Engineer: What is the target, and where does the antibody sit on it?

Analyst: It is coenzyme PQQ synthesis protein D (PqqD) from Demequina, possibly just one domain. The site spans helices, strands and loops, mixing hydrophobic and acidic side chains. The structures and binding effects discussed here are inferred by computation, and none has been observed.

Engineer: The target sequence is: MIPDDALVTATWDDLIERDGQALALSGNDVSLLSELATAAVLFCAEGDATVSAIAAHLEELFGAPEGADTSAAVREVLTTLQNRGVVSITG

The starting Fv, numbered sequentially along each chain, is: VH: QVQLQQPGAELVKPGASVRLSCKASGYTPKSYYMYWVRQRPGQGLQSIGGILTYYDSTNFNERFKTKATLTVDKSSSIAYLQLNSLTSEDSAVYYCTRRQVTLTGGIKEYWGQGTLVTVSA VL: DIQMTQTTSSLSASLGDRVTISCRASQDVGNNLNWYQQKPDGTVKLLIYYTSNLQSGVSSRFSGSGSGTDYSLTIKNLEQEDIATYFCQQDVFGRWTFGGGTKLEIK

What does VH Y55L do?

Analyst: The modelled interface improves greatly, making this the running best. The CDR-H2 tyrosine only grazes target A39, L42 and L61, whereas leucine settles against L42. A compact hydrophobic side chain probably fits this helical surface better.

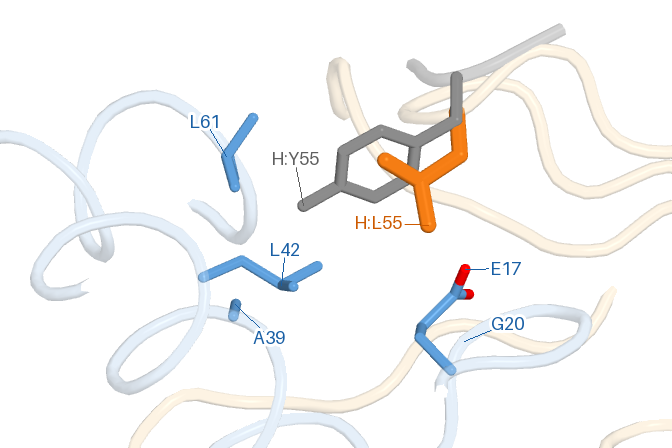
VH Y55L near target E17, A39, L42 and L61, with the old side chain gray, the new one orange and target residues blue. These views use one predicted model apiece and draw its polar contacts as dashes; the discussion ignores those that don't recur across predictions.

Engineer: What about VH L55R and L103F with VL D91G?

Analyst: They are predicted to destabilize the complex severely, leaving no reliable pose. VH L55 had rested on target L42, and VH L103 among target L58, E59, F62, P65 and T70, while VL D91 only skimmed target Q21. Charge or bulk may disrupt the leucine sites, but the effects are inseparable.

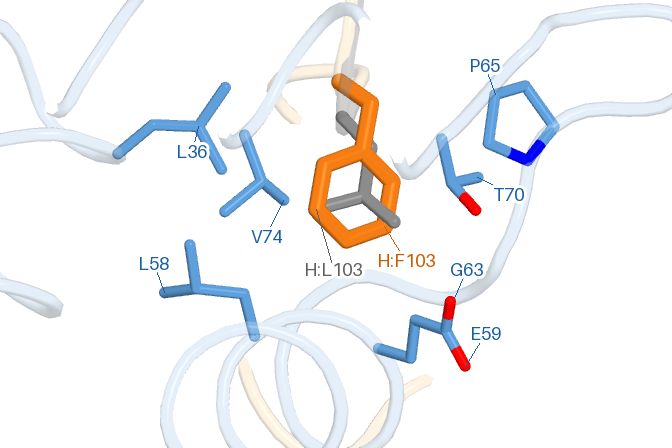
VH L103F amid target L58, E59, P65 and T70.

Engineer: And VH Y27L with S31G?

Analyst: That design underperforms in silico. In CDR-H1, glycine keeps the backbone hydrogen bond to target L61 but loses serine's packing against L61 and F62. VH position 27 also gives up a faint touch on target F62 and G63. Thinner coverage of this patch may be the cost.

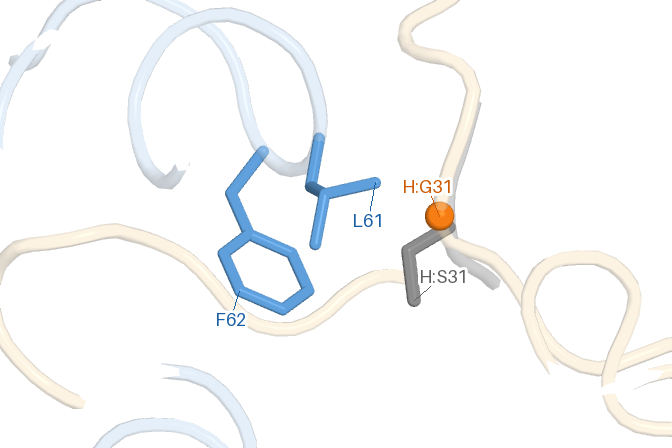
VH S31G beside target L61 and F62.

Engineer: How do VH Y33R and M34R fare with VL T51A?

Analyst: The modelled interface improves, and all three carry forward. VH R33 keeps tyrosine's hydrogen bond to the target D19 backbone and adds salt bridges to D19 and E35, while VH N59 gains a hydrogen bond to D19. The other two positions make no lasting target contact. Arginine between two acids is a plausible explanation, though it isn't isolated.

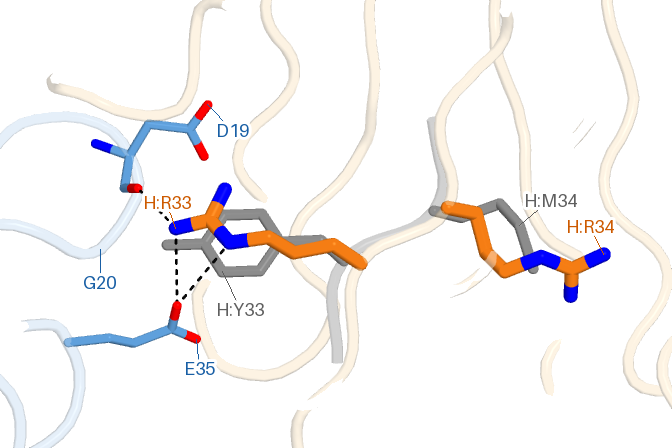
VH Y33R and M34R, with target D19, G20 and E35.

Engineer: What happens with VL G30E and N32Y?

Analyst: The pair outperforms in silico and joins the running best. Both CDR-L1 residues now lean on target L32, and tyrosine retains asparagine's hydrogen bond to target Q21. Covering that leucine probably helps.

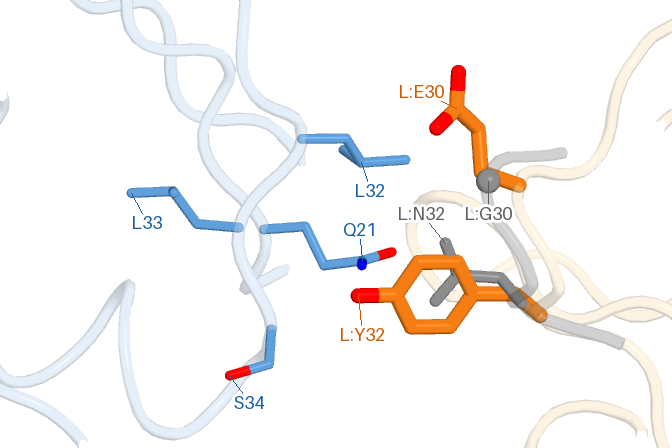
VL N32Y and G30E near target Q21 and L32.

Engineer: And VH R33W alone?

Analyst: The prediction is essentially unchanged, so arginine stays. Tryptophan lies against target D19 and hydrogen-bonds to E35, perhaps compensating for the lost salt bridges and the lost bonds from VH S57 and N59 to D19. Positive charge appears optional here.

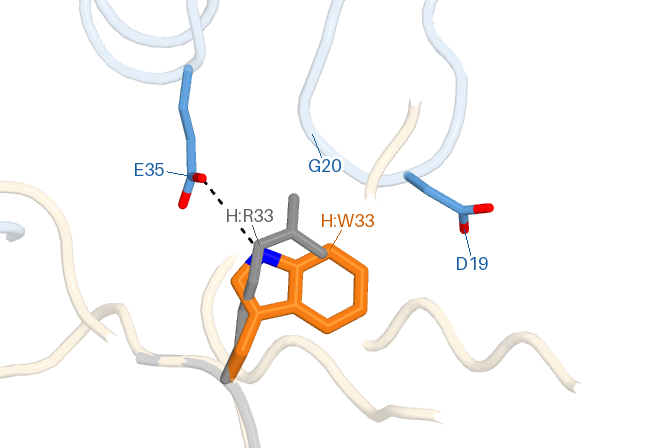
VH R33W beside target D19 and E35.

Engineer: What of VH K30Y and S31L with VL F93M?

Analyst: The modelled interface deteriorates. VH Y30 lacks lysine's salt bridge to target E60 and its backbone bond to L61, and VH L55 slips off target L42. VH L31 and VL M93 preserve their predecessors' contacts, so suspicion falls on losing the lysine, without proof.

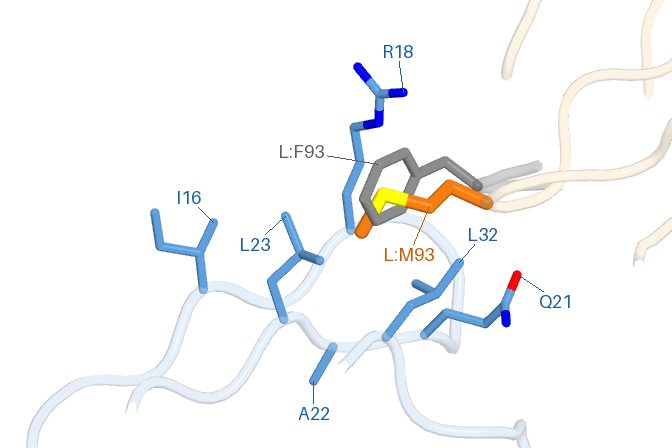
VL F93M near target R18, Q21 and L32.

Engineer: How about VH L55K with VL Y32P?

Analyst: This design underperforms badly in silico. Leucine contacts target E17 and L42 in the running best; lysine gains a salt bridge to E17 but abandons L42. Proline loses target Q21 and L32, and VL E30 leaves L32 too. The new charge pair apparently cannot offset those losses.

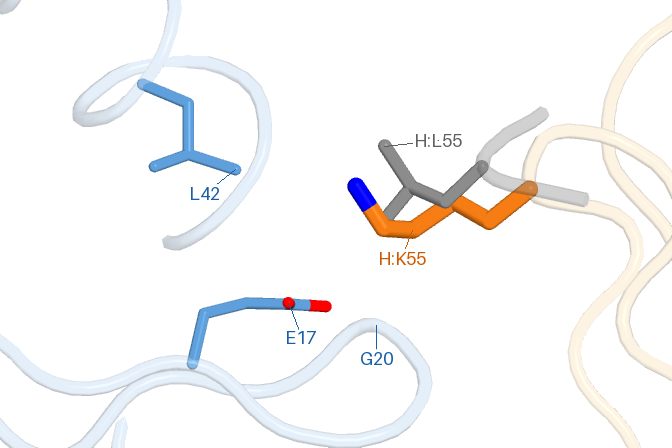
VH L55K near target E17 and L42.

Engineer: And VH P29L, S57D and T104S?

Analyst: Together they are predicted to destabilize the complex. VH D57 brings negative charge close to target E17 and D19, and D19 loses its salt bridge with VH R33 and its bond with VH N59. Repulsion is a likely contributor. Meanwhile VH L29 adds target G63 to its F62 contact, VH K30 loses its backbone bond, and VH S104 drops a marginal contact with target A68.

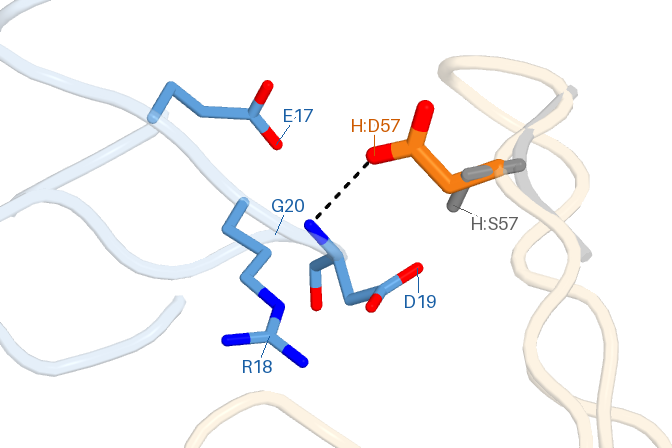
VH S57D beside target E17 and D19.

Engineer: What does VH R33I do with VL Y32F?

Analyst: The modelled interface deteriorates. Isoleucine only brushes target E35, forfeiting arginine's polar bonds. Phenylalanine touches target Q21, L32 and S34 but has no hydroxyl to bond with Q21. Either loss could matter.

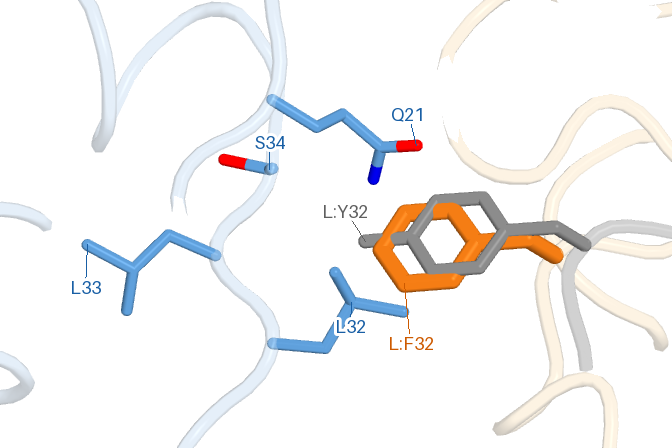
VL Y32F near target Q21, L32 and S34.

Engineer: And VH K30Y and L103N with VL F93E?

Analyst: A large destabilization is predicted, with no dependable pose. The mutations remove VH K30's partnership with target E60, make the CDR-H3 leucine polar, and put an acid where VL F93 covered target R18, Q21 and L32. Losing hydrophobic contacts on both chains may be too much.

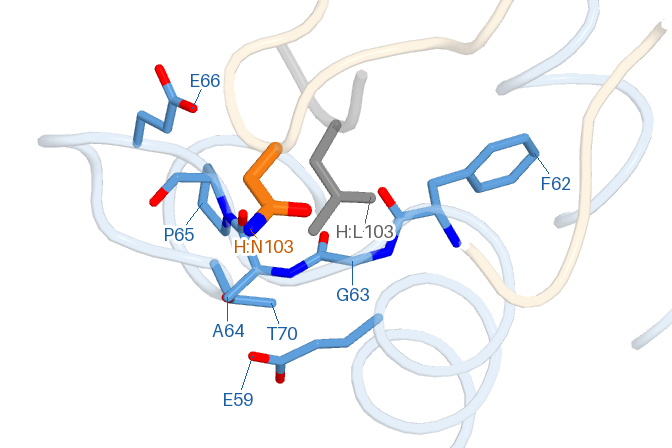
VH L103N laid onto the earlier design's pose, near target E59, F62, P65 and T70.

Engineer: What about VL Y32Q?

Analyst: It performs about equally in silico, and tyrosine stays. Glutamine keeps the bond to target Q21 but not the L32 contact, while VL R95 no longer sits near the like-charged target R18. The ring seems dispensable when the hydrogen bond survives.

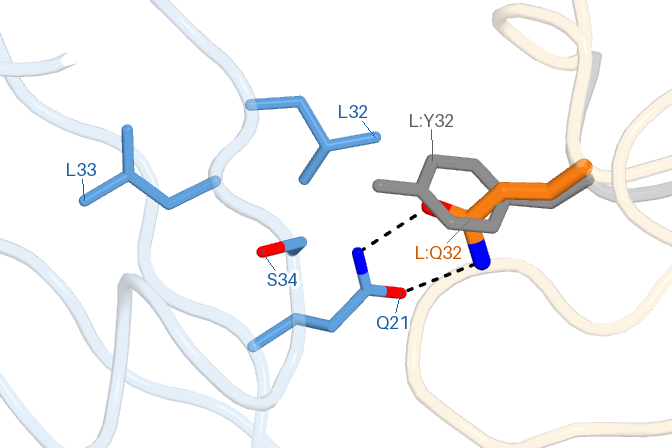
VL Y32Q near target Q21 and L32.

Engineer: How do VH Y54W and VL G94R fare?

Analyst: The modelled interface deteriorates sharply. Tryptophan extends from target L61 to A39 and L42, and VL R94 reaches target E35 with a salt bridge that glycine couldn't make. However, VH L55 loses target L42, VH R33 its D19 salt bridge, and VL E30 target L32. The larger side chains may crowd out established contacts.

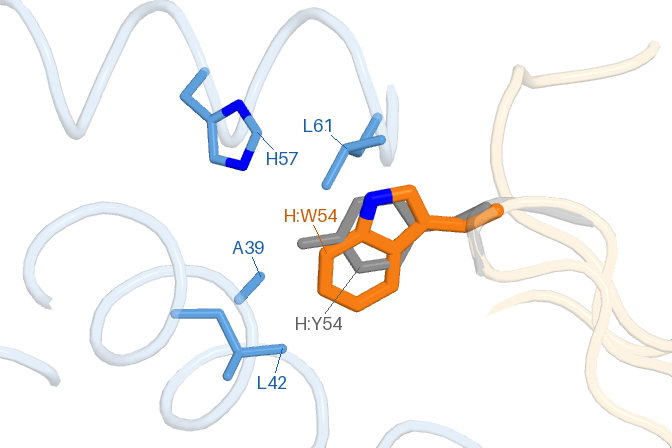
VH Y54W near target A39, L42 and L61.

Engineer: And VH R33K?

Analyst: It is predicted to destabilize the complex. Lysine keeps the backbone bond to target D19 and both salt bridges, so the contacts explain little. Arginine and tryptophan share a broad, flat group that lysine lacks, which may matter.

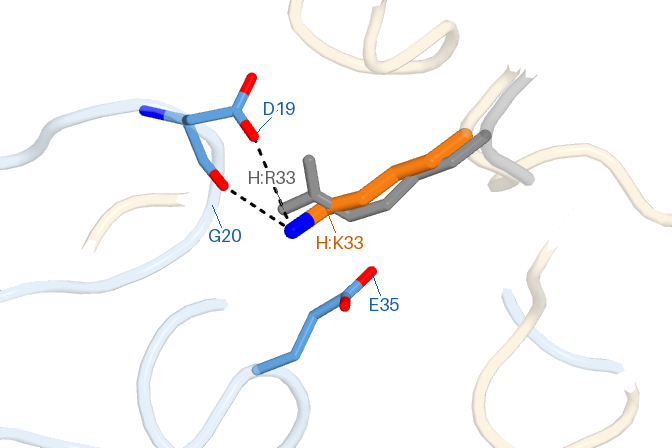
VH R33K beside target D19 and E35.

Engineer: What happens with VH L52P and K108H?

Analyst: They underperform severely in silico, and the pose becomes uncertain. VH L52 only lightly meets target D19, G20 and E35, and VH K108 has no consistent contact in the running best. Proline might distort CDR-H2.

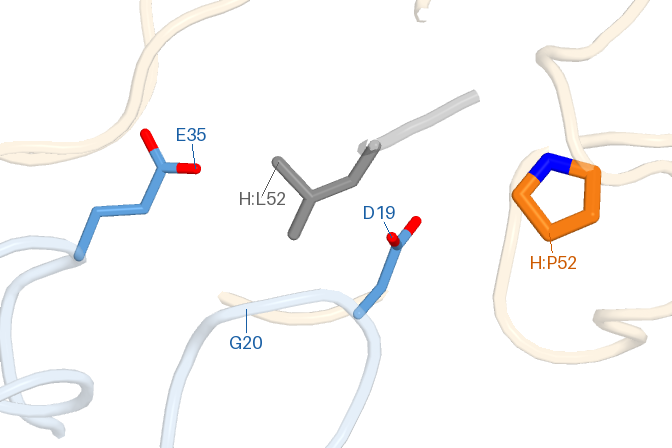
VH L52P laid onto the earlier design's pose, near target D19, G20 and E35.

Engineer: And VH K108E?

Analyst: The modelled interface holds roughly level, so lysine stays. Neither residue steadily engages the target, although lysine paired with target E66 in the starting design. VH V101 gains target L36 while VH L103 loses P65. This tolerance points toward proline as the previous design's problem.

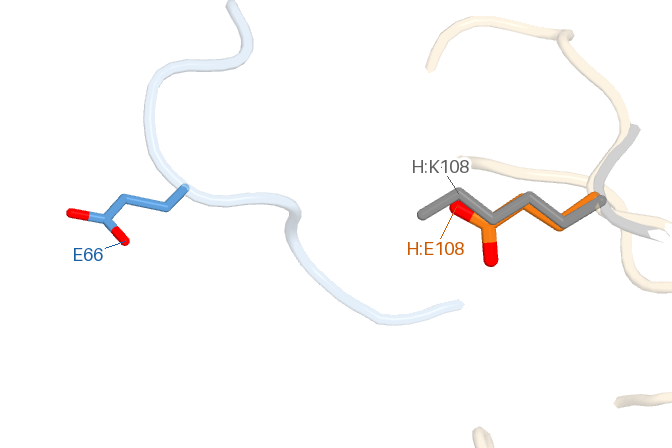
VH K108E with target E66.

Engineer: Which design is best overall?

Analyst: The one carrying VH Y55L, Y33R and M34R with VL T51A, G30E and N32Y. It far outperforms the start in silico, with a confidently predicted interface: VH: QVQLQQPGAELVKPGASVRLSCKASGYTPKSYRRYWVRQRPGQGLQSIGGILTYLDSTNFNERFKTKATLTVDKSSSIAYLQLNSLTSEDSAVYYCTRRQVTLTGGIKEYWGQGTLVTVSA VL: DIQMTQTTSSLSASLGDRVTISCRASQDVENYLNWYQQKPDGTVKLLIYYASNLQSGVSSRFSGSGSGTDYSLTIKNLEQEDIATYFCQQDVFGRWTFGGGTKLEIK

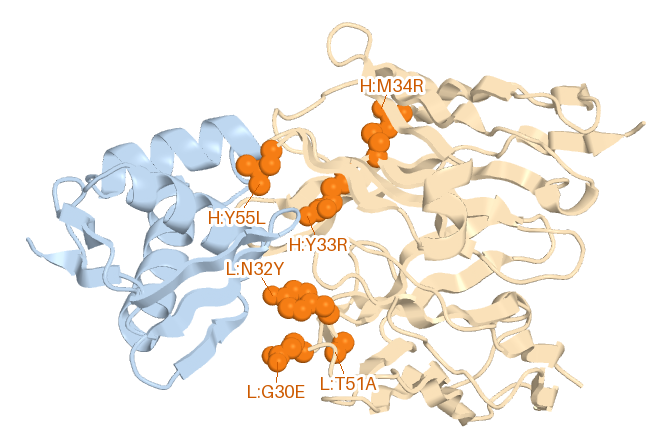
The final complex, with the target pale blue, the binder pale orange and side chains that differ from the start as orange spheres.

Engineer: So what does this target want?

Analyst: The predictions favor leucine at VH 55 against target L42, and a broad hydrogen-bonding side chain, arginine or tryptophan, at VH 33 facing target D19 and E35. VL 32 suits tyrosine or glutamine bonding to target Q21. On evidence from combined mutations only, they also favor keeping VH K30 by target E60, VH S31 on target L61 and F62, VH L103 among target L58, F62 and P65, and VL F93 over target R18, Q21 and L32.

They disfavor lysine at VH 33 and, less certainly, positive charge at VH 55, an acid at VH 57, proline at VH 52 or VL 32, and added bulk at VH 54 with VL 94. Extra salt bridges are not predicted to pay when established contacts are lost alongside them.